The target is Phloem protein 2, from Mesangiospermae.

Target sequence: MIYARGLSITWAKNNSYWQWLTQKDAPSNDAPVEMAELLNVCWLDVHDRFDVSKLSLGTTYEVAFVILMRSSGYGWQIPVNFRLTLPDGTKQEHKENLKEKPRGDWIEIKAGELSTSKHKEGEMEVYMFEHGGHWKSGLVLKGVLIRPKN

Starting minibinder, 75 residues: MLEEFLRGLSERDRRLVLLFLRALEEGGDYEDYRQFVEAVDRLRREGVSPQEIYLMQKPQIEDYIRQFERRKAAQ

In silico complex, binder last:
């Protein structure tokens, strides 16, 4: 897991736009982590560049954002973009209607997949964004999960 | 790509963006400045026009400037 503090989050240092929460990630974890809650922005922009050579060879990985949608949130009627750009520049992308997602529980939104049989070096970029001029609120970002498929 | 982006805007819109960037620097918000430039670069490489990028950002830019001015007035 790349936790929220390891991601590039536009406006993350402005406490009018984001707030930082300290929570335990799992019951067995002793160290709490910081998670980012969106208070109010128009420009939702979260990304990270990850060196794929750090992953085990010969494996297909799922790359997903882990988020929680507050029941009090708003602005999610416009679909949010999710993109994974592979080291060769290939883009996997789709839109998600976050208004239709469960509230109050952690959910995983898959951005894409990476095969370390095909992509052994270079960077991938994972991206969650919506750049429209409407205000958004009530998304909690835990981080980016990179895990073996199957 | 920042200069090319600014040249693609009307004089009025360019002035607003420049005011925003100055406010970010004066406020010590250097990471937000860098991220704005990075976002402009990314969108321009994807073929998004300078005016369209500006319109996406305009409400956020205006709100930040208002906050910055309120903070200065309170000092």
């Amino acid at each position: 897991m790349i936790y929220a503090r390891g991601l590039s989050i536009t406006w993350a240092k402005n406490n009018s736009y984001w707030q930082w929460l300290t929570q335990k990630d799992a019951p067995s974890n002793d160290a709490p982590v910081e998670m980012a809650e969106l208070l109010n922005v128009c420009w939702l922009d979260v990304h990270d560049r990850f060196d794929v050579s750090k992953l085990s060879l010969g494996t297909t990985y799922e790359v997903a954002f882990v988020i929680l949608m507050r029941s009090s949130g708003y602005g999610w009627q416009i679909p949010v973009n999710f993109r994974l750009t592979l080291p060769d520049g290939t883009k996997q992308e789709h839109k998600e209607n976050l208004k239709e997602k469960p509230r109050g529980d952690w959910i995983e939104i898959k951005a894409g997949e990476l095969s370390t049989s095909k992509h052994k070096e270079g960077e991938m970029e994972v991206y969650m964004f919506e750049h429209g001029g409407h205000w958004k609120s009530g998304l909690v970002l835990k981080g980016v999960l990179i895990r073996p498929k199957n | 790509m920042l200069e090319e982006f600014l040249r693609g805007l009307s004089e009025r819109d360019r002035r607003l963006v420049l005011l925003f960037l100055r406010a970010l620097e004066e406020g010590g918000d250097y990471e937000d400045y860098r991220q704005f430039v990075e976002a402009v670069d990314r969108l321009r490489r994807e073929g998004v026009s300078p005016q369209e990028i500006y319109l996406m950002q305009k409400p956020q830019i205006e709100d930040y400037i208002r906050q910055f001015e309120r903070r200065k007035a309170a000092q």

All structures and binding outcomes here are predictions from modeled target–binder complexes, not measurements.

## Candidate 1

The starting design is the first parent, meaning the best design so far. It receives methionine in place of Asp32 and phenylalanine in place of Asp63. By the model's reckoning, this candidate is a far weaker binder. In the parent, Asp32 hydrogen-bonds to the backbone of target Trp11, and Asp63 to target Tyr17. Neither new side chain can keep those bonds, a plausible cost, although no reliable complex emerges to show it.

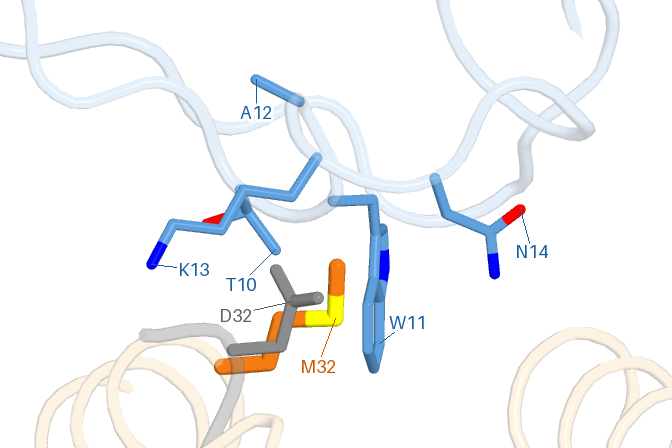
Methionine (orange) in place of binder Asp32 (gray), with target residues including Thr10, Trp11 and Lys13 in blue. Each close-up shows one of several predicted models, with close polar atoms joined by dashes; the text goes by what most predictions agree on, which may be fewer bonds.

## Candidate 2

The changes are tryptophan in place of Leu24, isoleucine in place of Gln57 and valine in place of Tyr64. The candidate is predicted to engage the target less strongly than the parent. Binder Leu24 and Tyr64 originally lie against target Trp11, and binder Gln57 against target Trp43. The new arrangement is uncertain, and no single change can be blamed.

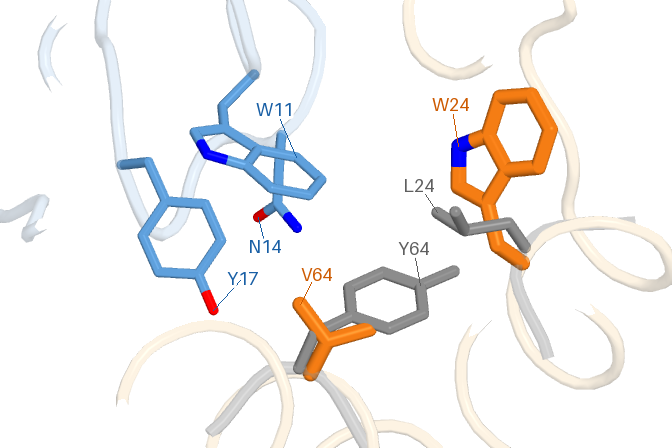
Valine in place of binder Tyr64 and tryptophan in place of Leu24, with target Trp11, Asn14 and Tyr17.

## Candidate 3

Phenylalanine in place of Tyr54, with tyrosine in place of Gln57, greatly hinders predicted binding. Of these binder residues, only Gln57 steadily touches the target, at Trp43. The candidate cannot be placed with confidence, so the contacts leave the loss unexplained.

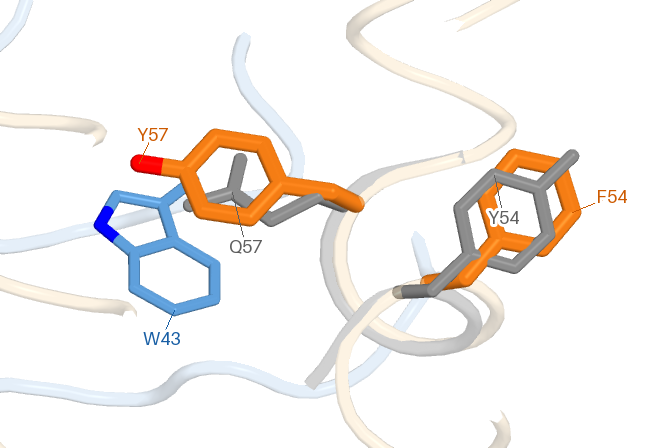
Tyrosine in place of binder Gln57 and phenylalanine in place of Tyr54, with target Trp43.

## Candidate 4

This candidate has glutamate in place of Leu19, serine in place of Met56 and methionine in place of Pro59. The model rates it a stronger binder than the parent. Binder position 19 has no lasting target contact before or after. Binder Ser56 keeps the old contact with target Trp43 but gives up His131, while binder Met59 reaches target Trp135, where proline met Gly133. Elsewhere, binder Gln35 loses a hydrogen bond to target Thr10.

Methionine's flexible, nonpolar side chain suits an aromatic ring, and removing proline may steady helix 4, though neither effect is isolated. All three changes pass into the new parent.

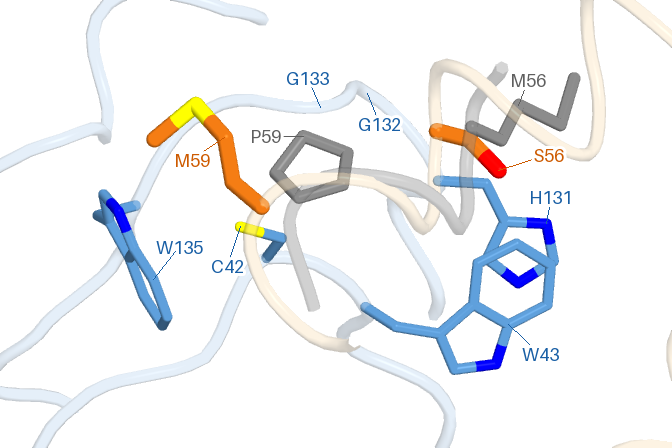
Serine in place of binder Met56 and methionine in place of Pro59, with target Trp43, His131, Gly133 and Trp135.

## Candidate 5

With aspartate in place of Arg42, the binder is expected to engage the target far less strongly. Arg42 forms a salt bridge from helix 3 to target Asp45. Aspartate finds no steady partner, probably because it is short and shares the charge of Asp45. Binder Asp32 gains a hydrogen bond to the backbone of target Trp11, but binder Gln60 loses contact with target Val41.

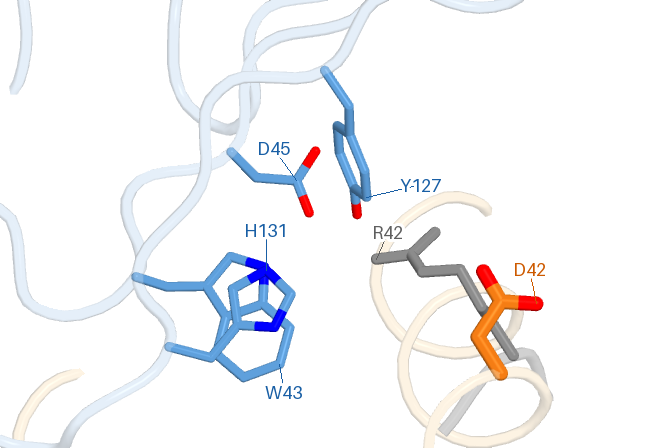
Aspartate in place of binder Arg42, with target Trp43, Asp45 and Tyr127.

## Candidate 6

Glutamate in place of Arg42, together with threonine in place of Gln60, severely hinders modeled binding. The parent's Gln60 nestles among target Trp11, Tyr17, Val41, Cys42 and Trp135, and hydrogen-bonds to the Cys42 backbone. Threonine may be too short for that bond, and glutamate cannot form the salt bridge to target Asp45. Neither explanation can be checked, since the candidate's placement is unresolved.

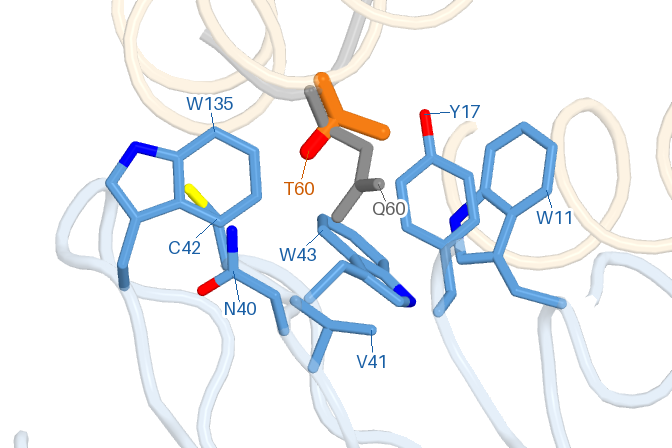
Threonine in place of binder Gln60, with target Trp11, Tyr17, Val41, Cys42 and Trp135.

## Candidate 7

Tyrosine in place of Gln60 gives, by the model's estimate, a much weaker binder than the parent. No dependable complex results, but this time the loss belongs to one position. A rigid ring probably fits poorly where glutamine's slender side chain reaches the backbone of target Cys42.

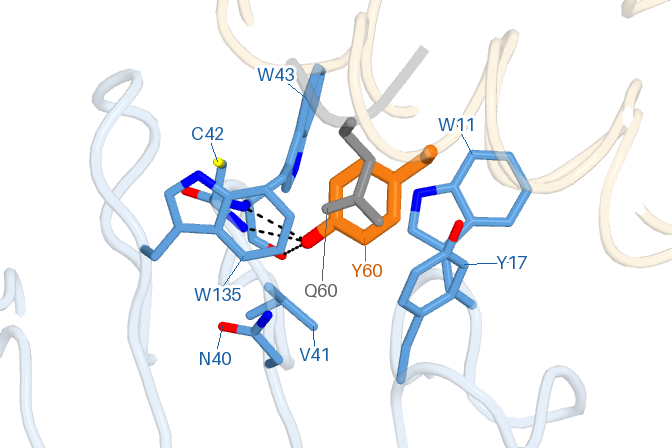
Tyrosine in place of binder Gln60, with target Trp11, Tyr17, Cys42 and Trp135.

## Candidate 8

With isoleucine in place of Phe20, the binder is predicted to hold the target much less strongly. Both side chains touch target Trp11 from helix 2. The candidate even adds a contact from binder Glu31 to target Lys13 and a salt bridge from binder Glu46 to target Arg83. The contacts therefore do not explain the loss; perhaps the flat phenyl ring fits Trp11 or the binder's own core better.

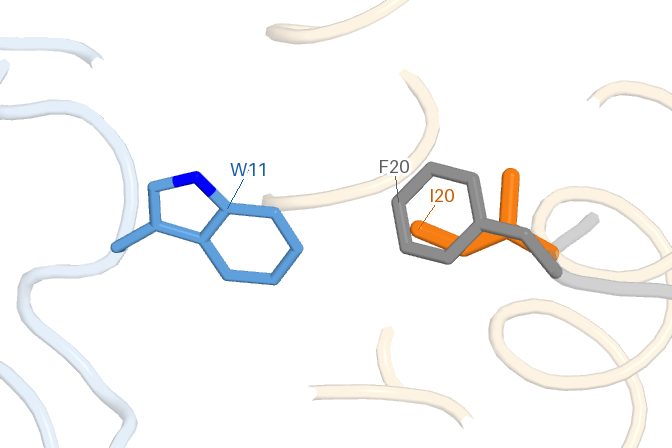
Isoleucine in place of binder Phe20, with target Trp11.

## Candidate 9

The changes are arginine in place of Glu46, serine in place of Gln57 and isoleucine in place of Tyr64. Together they sharply reduce predicted binding. Binder Glu46 only grazes target Arg83, but arginine here could repel it. The smaller residues at binder positions 57 and 64 may cover less of target Trp43 and Trp11, respectively. Without a trustworthy complex, these remain inferences.

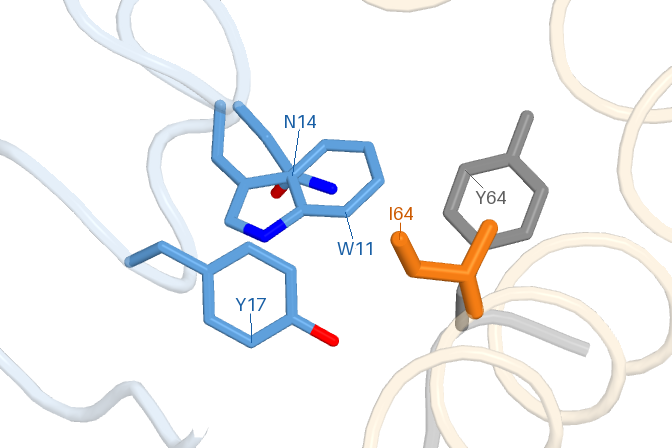
Isoleucine in place of binder Tyr64, with target Trp11, Asn14 and Tyr17.

## Candidate 10

This candidate carries lysine in place of Arg42, phenylalanine in place of Leu55 and leucine in place of Asp63. The model judges it a far weaker binder and cannot settle its position. Lysine preserves the charge facing target Asp45, and the parent's Leu55 hardly meets target Gly133. Binder Asp63 rests against target Tyr17 and Trp135, with a hydrogen bond to Tyr17 that leucine cannot supply. That is one possible cause among the three changes.

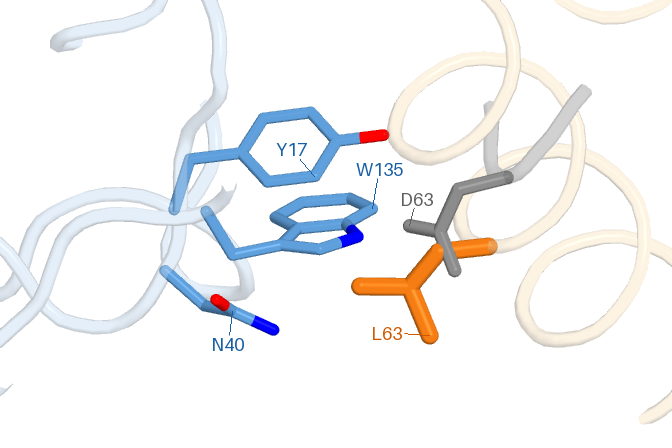
Leucine in place of binder Asp63, with target Tyr17, Asn40 and Trp135.

## Candidate 11

Given isoleucine in place of Ser56 and tryptophan in place of Tyr64, the binder is computed to engage the target far less strongly. Both changes add bulk to helix 4, at sites facing target Trp43 and Trp11, respectively. Position 56 accommodates methionine in the starting design, so shape may matter more than size, but the new contacts are too uncertain to tell.

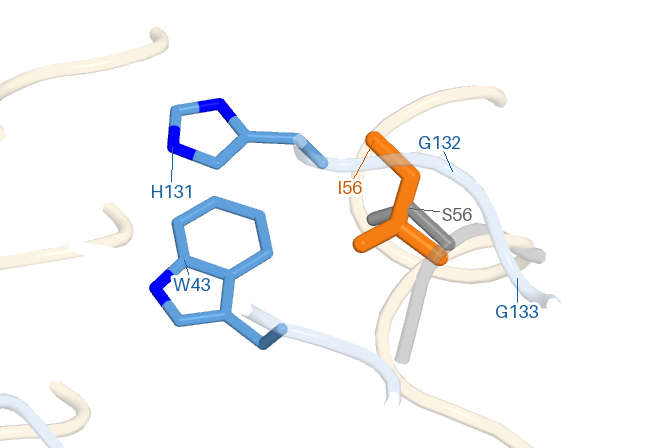
Isoleucine in place of binder Ser56, with target Trp43, His131 and Gly133.

## Candidate 12

Valine in place of Arg42, with tryptophan in place of Gln60, is predicted to hinder binding greatly. Valine cannot pair with target Asp45, and tryptophan probably crowds the space beside target Cys42. The model offers no convincing bound arrangement, and either change could account for the loss.

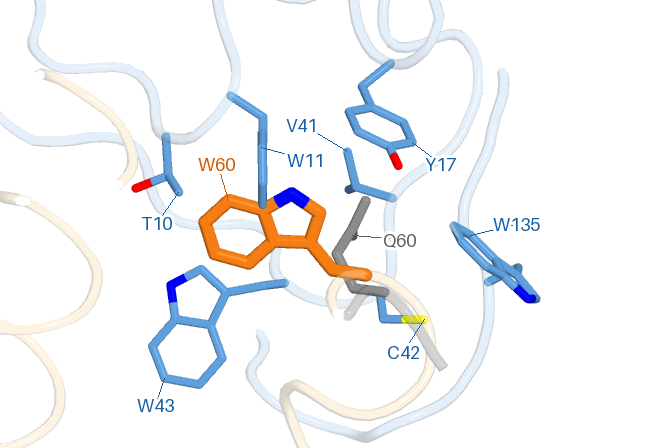
Tryptophan in place of binder Gln60, overlaid on the parent's pose, with target Trp11, Cys42 and Trp135.

## Candidate 13

Proline in place of Met59 and asparagine in place of Asp63 yield a much weaker binder in the model. Binder Asn63 retains aspartate's contacts with target Tyr17 and Trp135, including the hydrogen bond. Binder Pro59 still touches target Trp135 and adds Cys42. Since these contacts give no reason for the loss, helix strain from proline or the missing negative charge may be responsible.

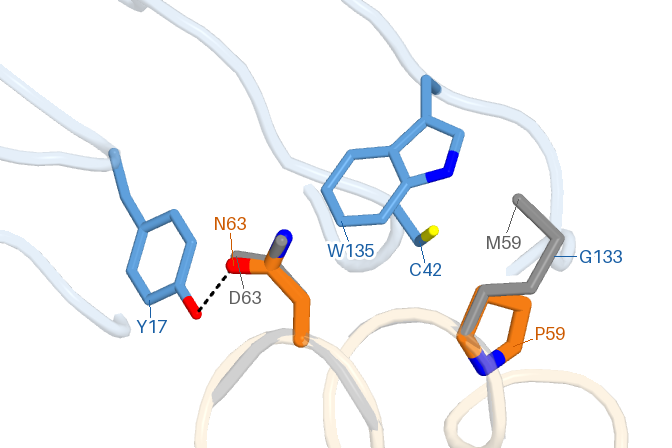
Proline in place of binder Met59 and asparagine in place of Asp63, with target Tyr17, Cys42 and Trp135.

## Candidate 14

With isoleucine in place of Leu43 and tryptophan in place of Gln57, the binder is predicted to engage the target more strongly than the parent. Isoleucine keeps leucine's contact with target Trp43. Binder Trp57 spans target Trp11 and Trp43, whereas glutamine touched only the latter. Binder Gln35 gains hydrogen bonds to the backbone of target Ile9 and Trp11, and binder Glu31 meets target Lys13, although binder Gln60 parts from target Tyr17.

A broad indole ring linking two target tryptophans is a plausible source of the gain, but the changes are not tested separately. Both carry forward into the new parent.

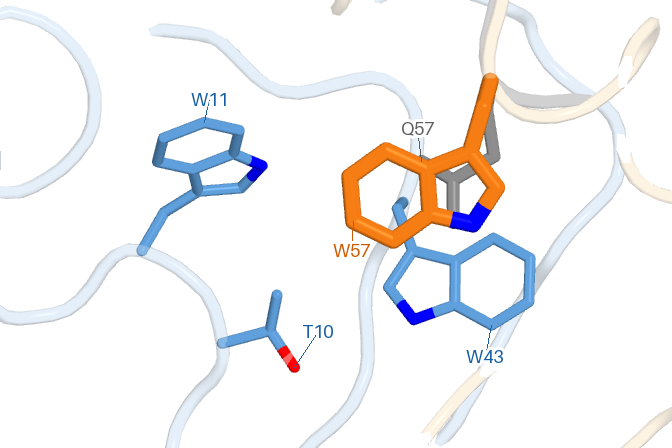
Tryptophan in place of binder Gln57, with target Thr10, Trp11 and Trp43.

## Candidate 15

Asparagine in place of Arg42 greatly hinders computed binding. The salt bridge to target Asp45 and a hydrogen bond to target Tyr127 disappear, and asparagine makes no steady contact. The recently gained contacts of binder Glu31 and Gln35 also go, while binder Gln60 and Gln67 pick up target Tyr17. A neutral residue thus fares badly too, suggesting that arginine's own interactions matter.

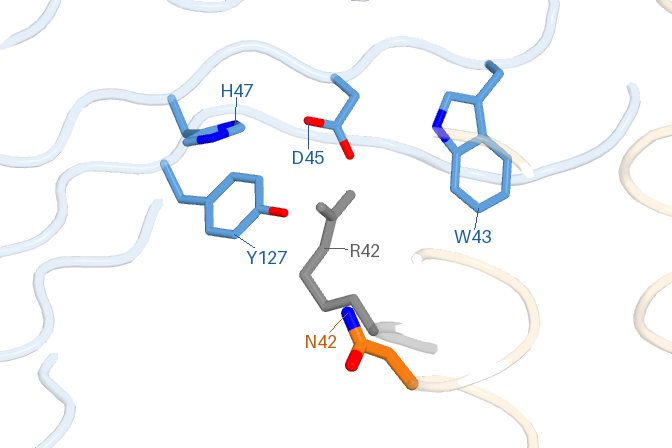
Asparagine in place of binder Arg42, with target Asp45, His47 and Tyr127.

## Candidate 16

The changes are isoleucine in place of Gln35 and lysine in place of Tyr64. By the model's reckoning, the candidate is far weaker than the parent. Isoleucine lacks the amide that bonds to the backbone of target Ile9 and Trp11, and lysine brings a charge where a ring lay against Trp11. Both could hurt, though the bound geometry is undetermined.

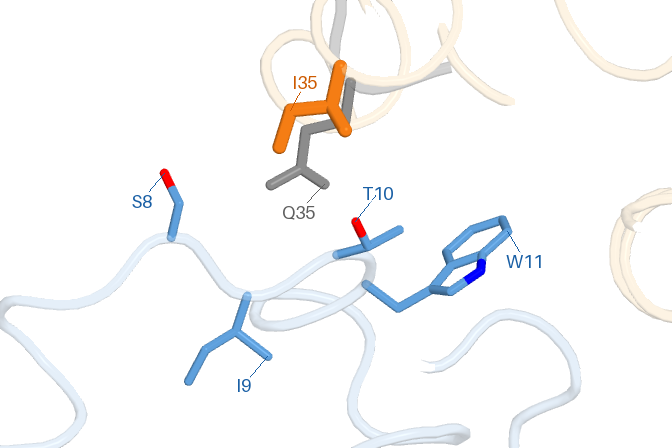
Isoleucine in place of binder Gln35, with target Ile9, Thr10 and Trp11.

## Candidate 17

With isoleucine in place of Phe20 and phenylalanine in place of Leu55, the binder is expected to engage the target much less strongly. The parent's Phe20 leans on target Trp11, while its Leu55 only brushes target Gly133. The new contacts cannot be assigned, but candidate 8 suggests that losing Phe20 could be enough.

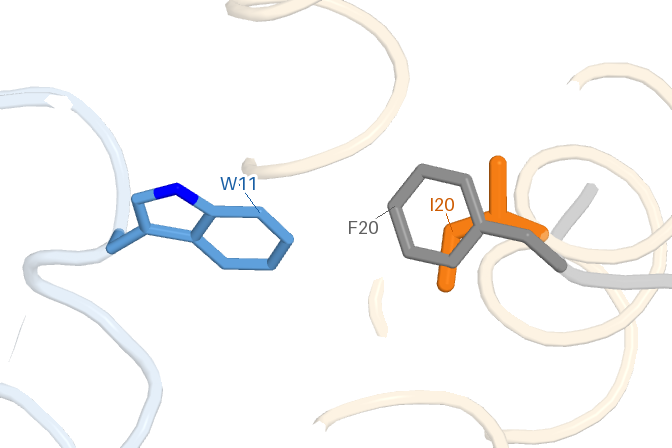
Isoleucine in place of binder Phe20, shown with target Trp11.

## Candidate 18

Leucine in place of Ile43, methionine in place of Leu55 and asparagine in place of Gln60 are together about neutral for predicted binding. Binder position 43 still meets target Trp43, and position 55 still skims target Gly133. Binder Asn60 keeps glutamine's neighbors and its bond to the backbone of target Cys42, adding one to that of Trp43. Binder Ser56 gains target His131, while binder Leu24 loses target Trp11. The shorter amide appears tolerated in this combination, but the parent is retained.

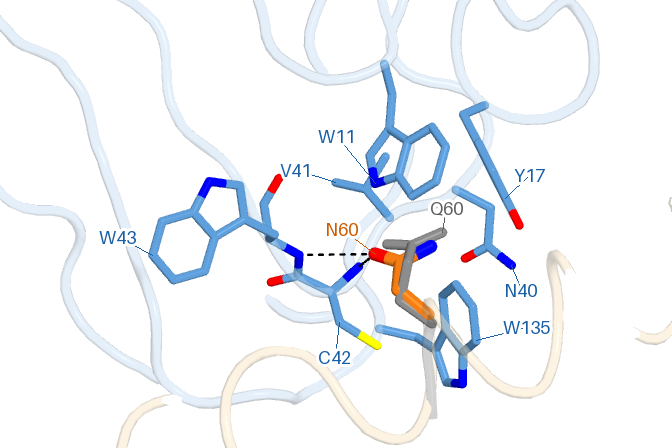
Asparagine in place of binder Gln60, with target Trp11, Val41, Cys42, Trp43 and Trp135.

## Candidate 19

Valine in place of Ile43 makes a stronger binder than the parent, according to the model. Both side chains sit against target Trp43, so the contacts do not explain the gain. Valine is one carbon smaller and may fit more comfortably against a ring that binder Trp57 also touches. The change is kept.

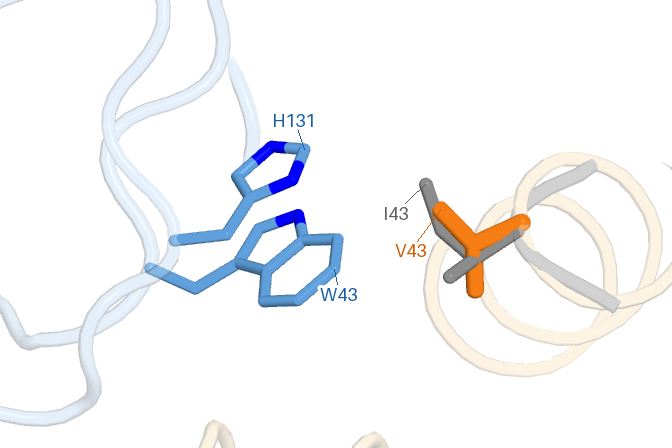
Valine in place of binder Ile43, with target Trp43 and His131.

## What the predictions favor

Candidate 19 is the best design overall and is predicted to bind far better than the start. It carries glutamate in place of Leu19, valine in place of Leu43, serine in place of Met56, tryptophan in place of Gln57 and methionine in place of Pro59.

Final sequence: MLEEFLRGLSERDRRLVLEFLRALEEGGDYEDYRQFVEAVDRVRREGVSPQEIYLSWKMQIEDYIRQFERRKAAQ

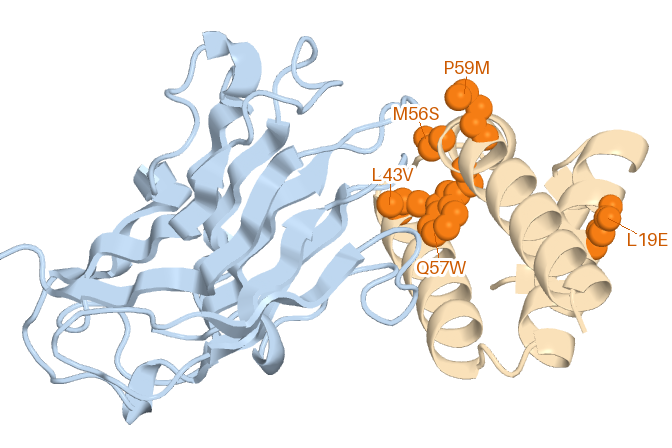
The final complex, with the target pale blue, the binder pale orange and side chains that differ from the start as orange spheres.

The predictions favor a binder that covers the target's loop tryptophans with well-fitted aromatic and nonpolar side chains. Binder Phe20, Leu24 and Tyr64 meet target Trp11, while the small Ala39, Val43 and Ser56 of the binder meet target Trp43. Binder Trp57 joins these patches, and binder Met59 covers target Trp135. Among these choices, only Phe20 and Val43 are supported by single changes.

Around this packing, the predictions favor specific polar partners: arginine at binder position 42 for target Asp45 and Tyr127, and an amide at position 60 for the backbone of target Cys42. Binder Gln35, bonded to the target backbone, and binder Asp63, bonded to target Tyr17, also seem worth keeping, though that evidence comes from combined changes.

The clearest things to avoid in the binder are an acidic or short neutral residue at 42, a bulky ring at 60 and isoleucine at 20. Less certainly, the predictions also discourage replacing Tyr64 or restoring proline at 59.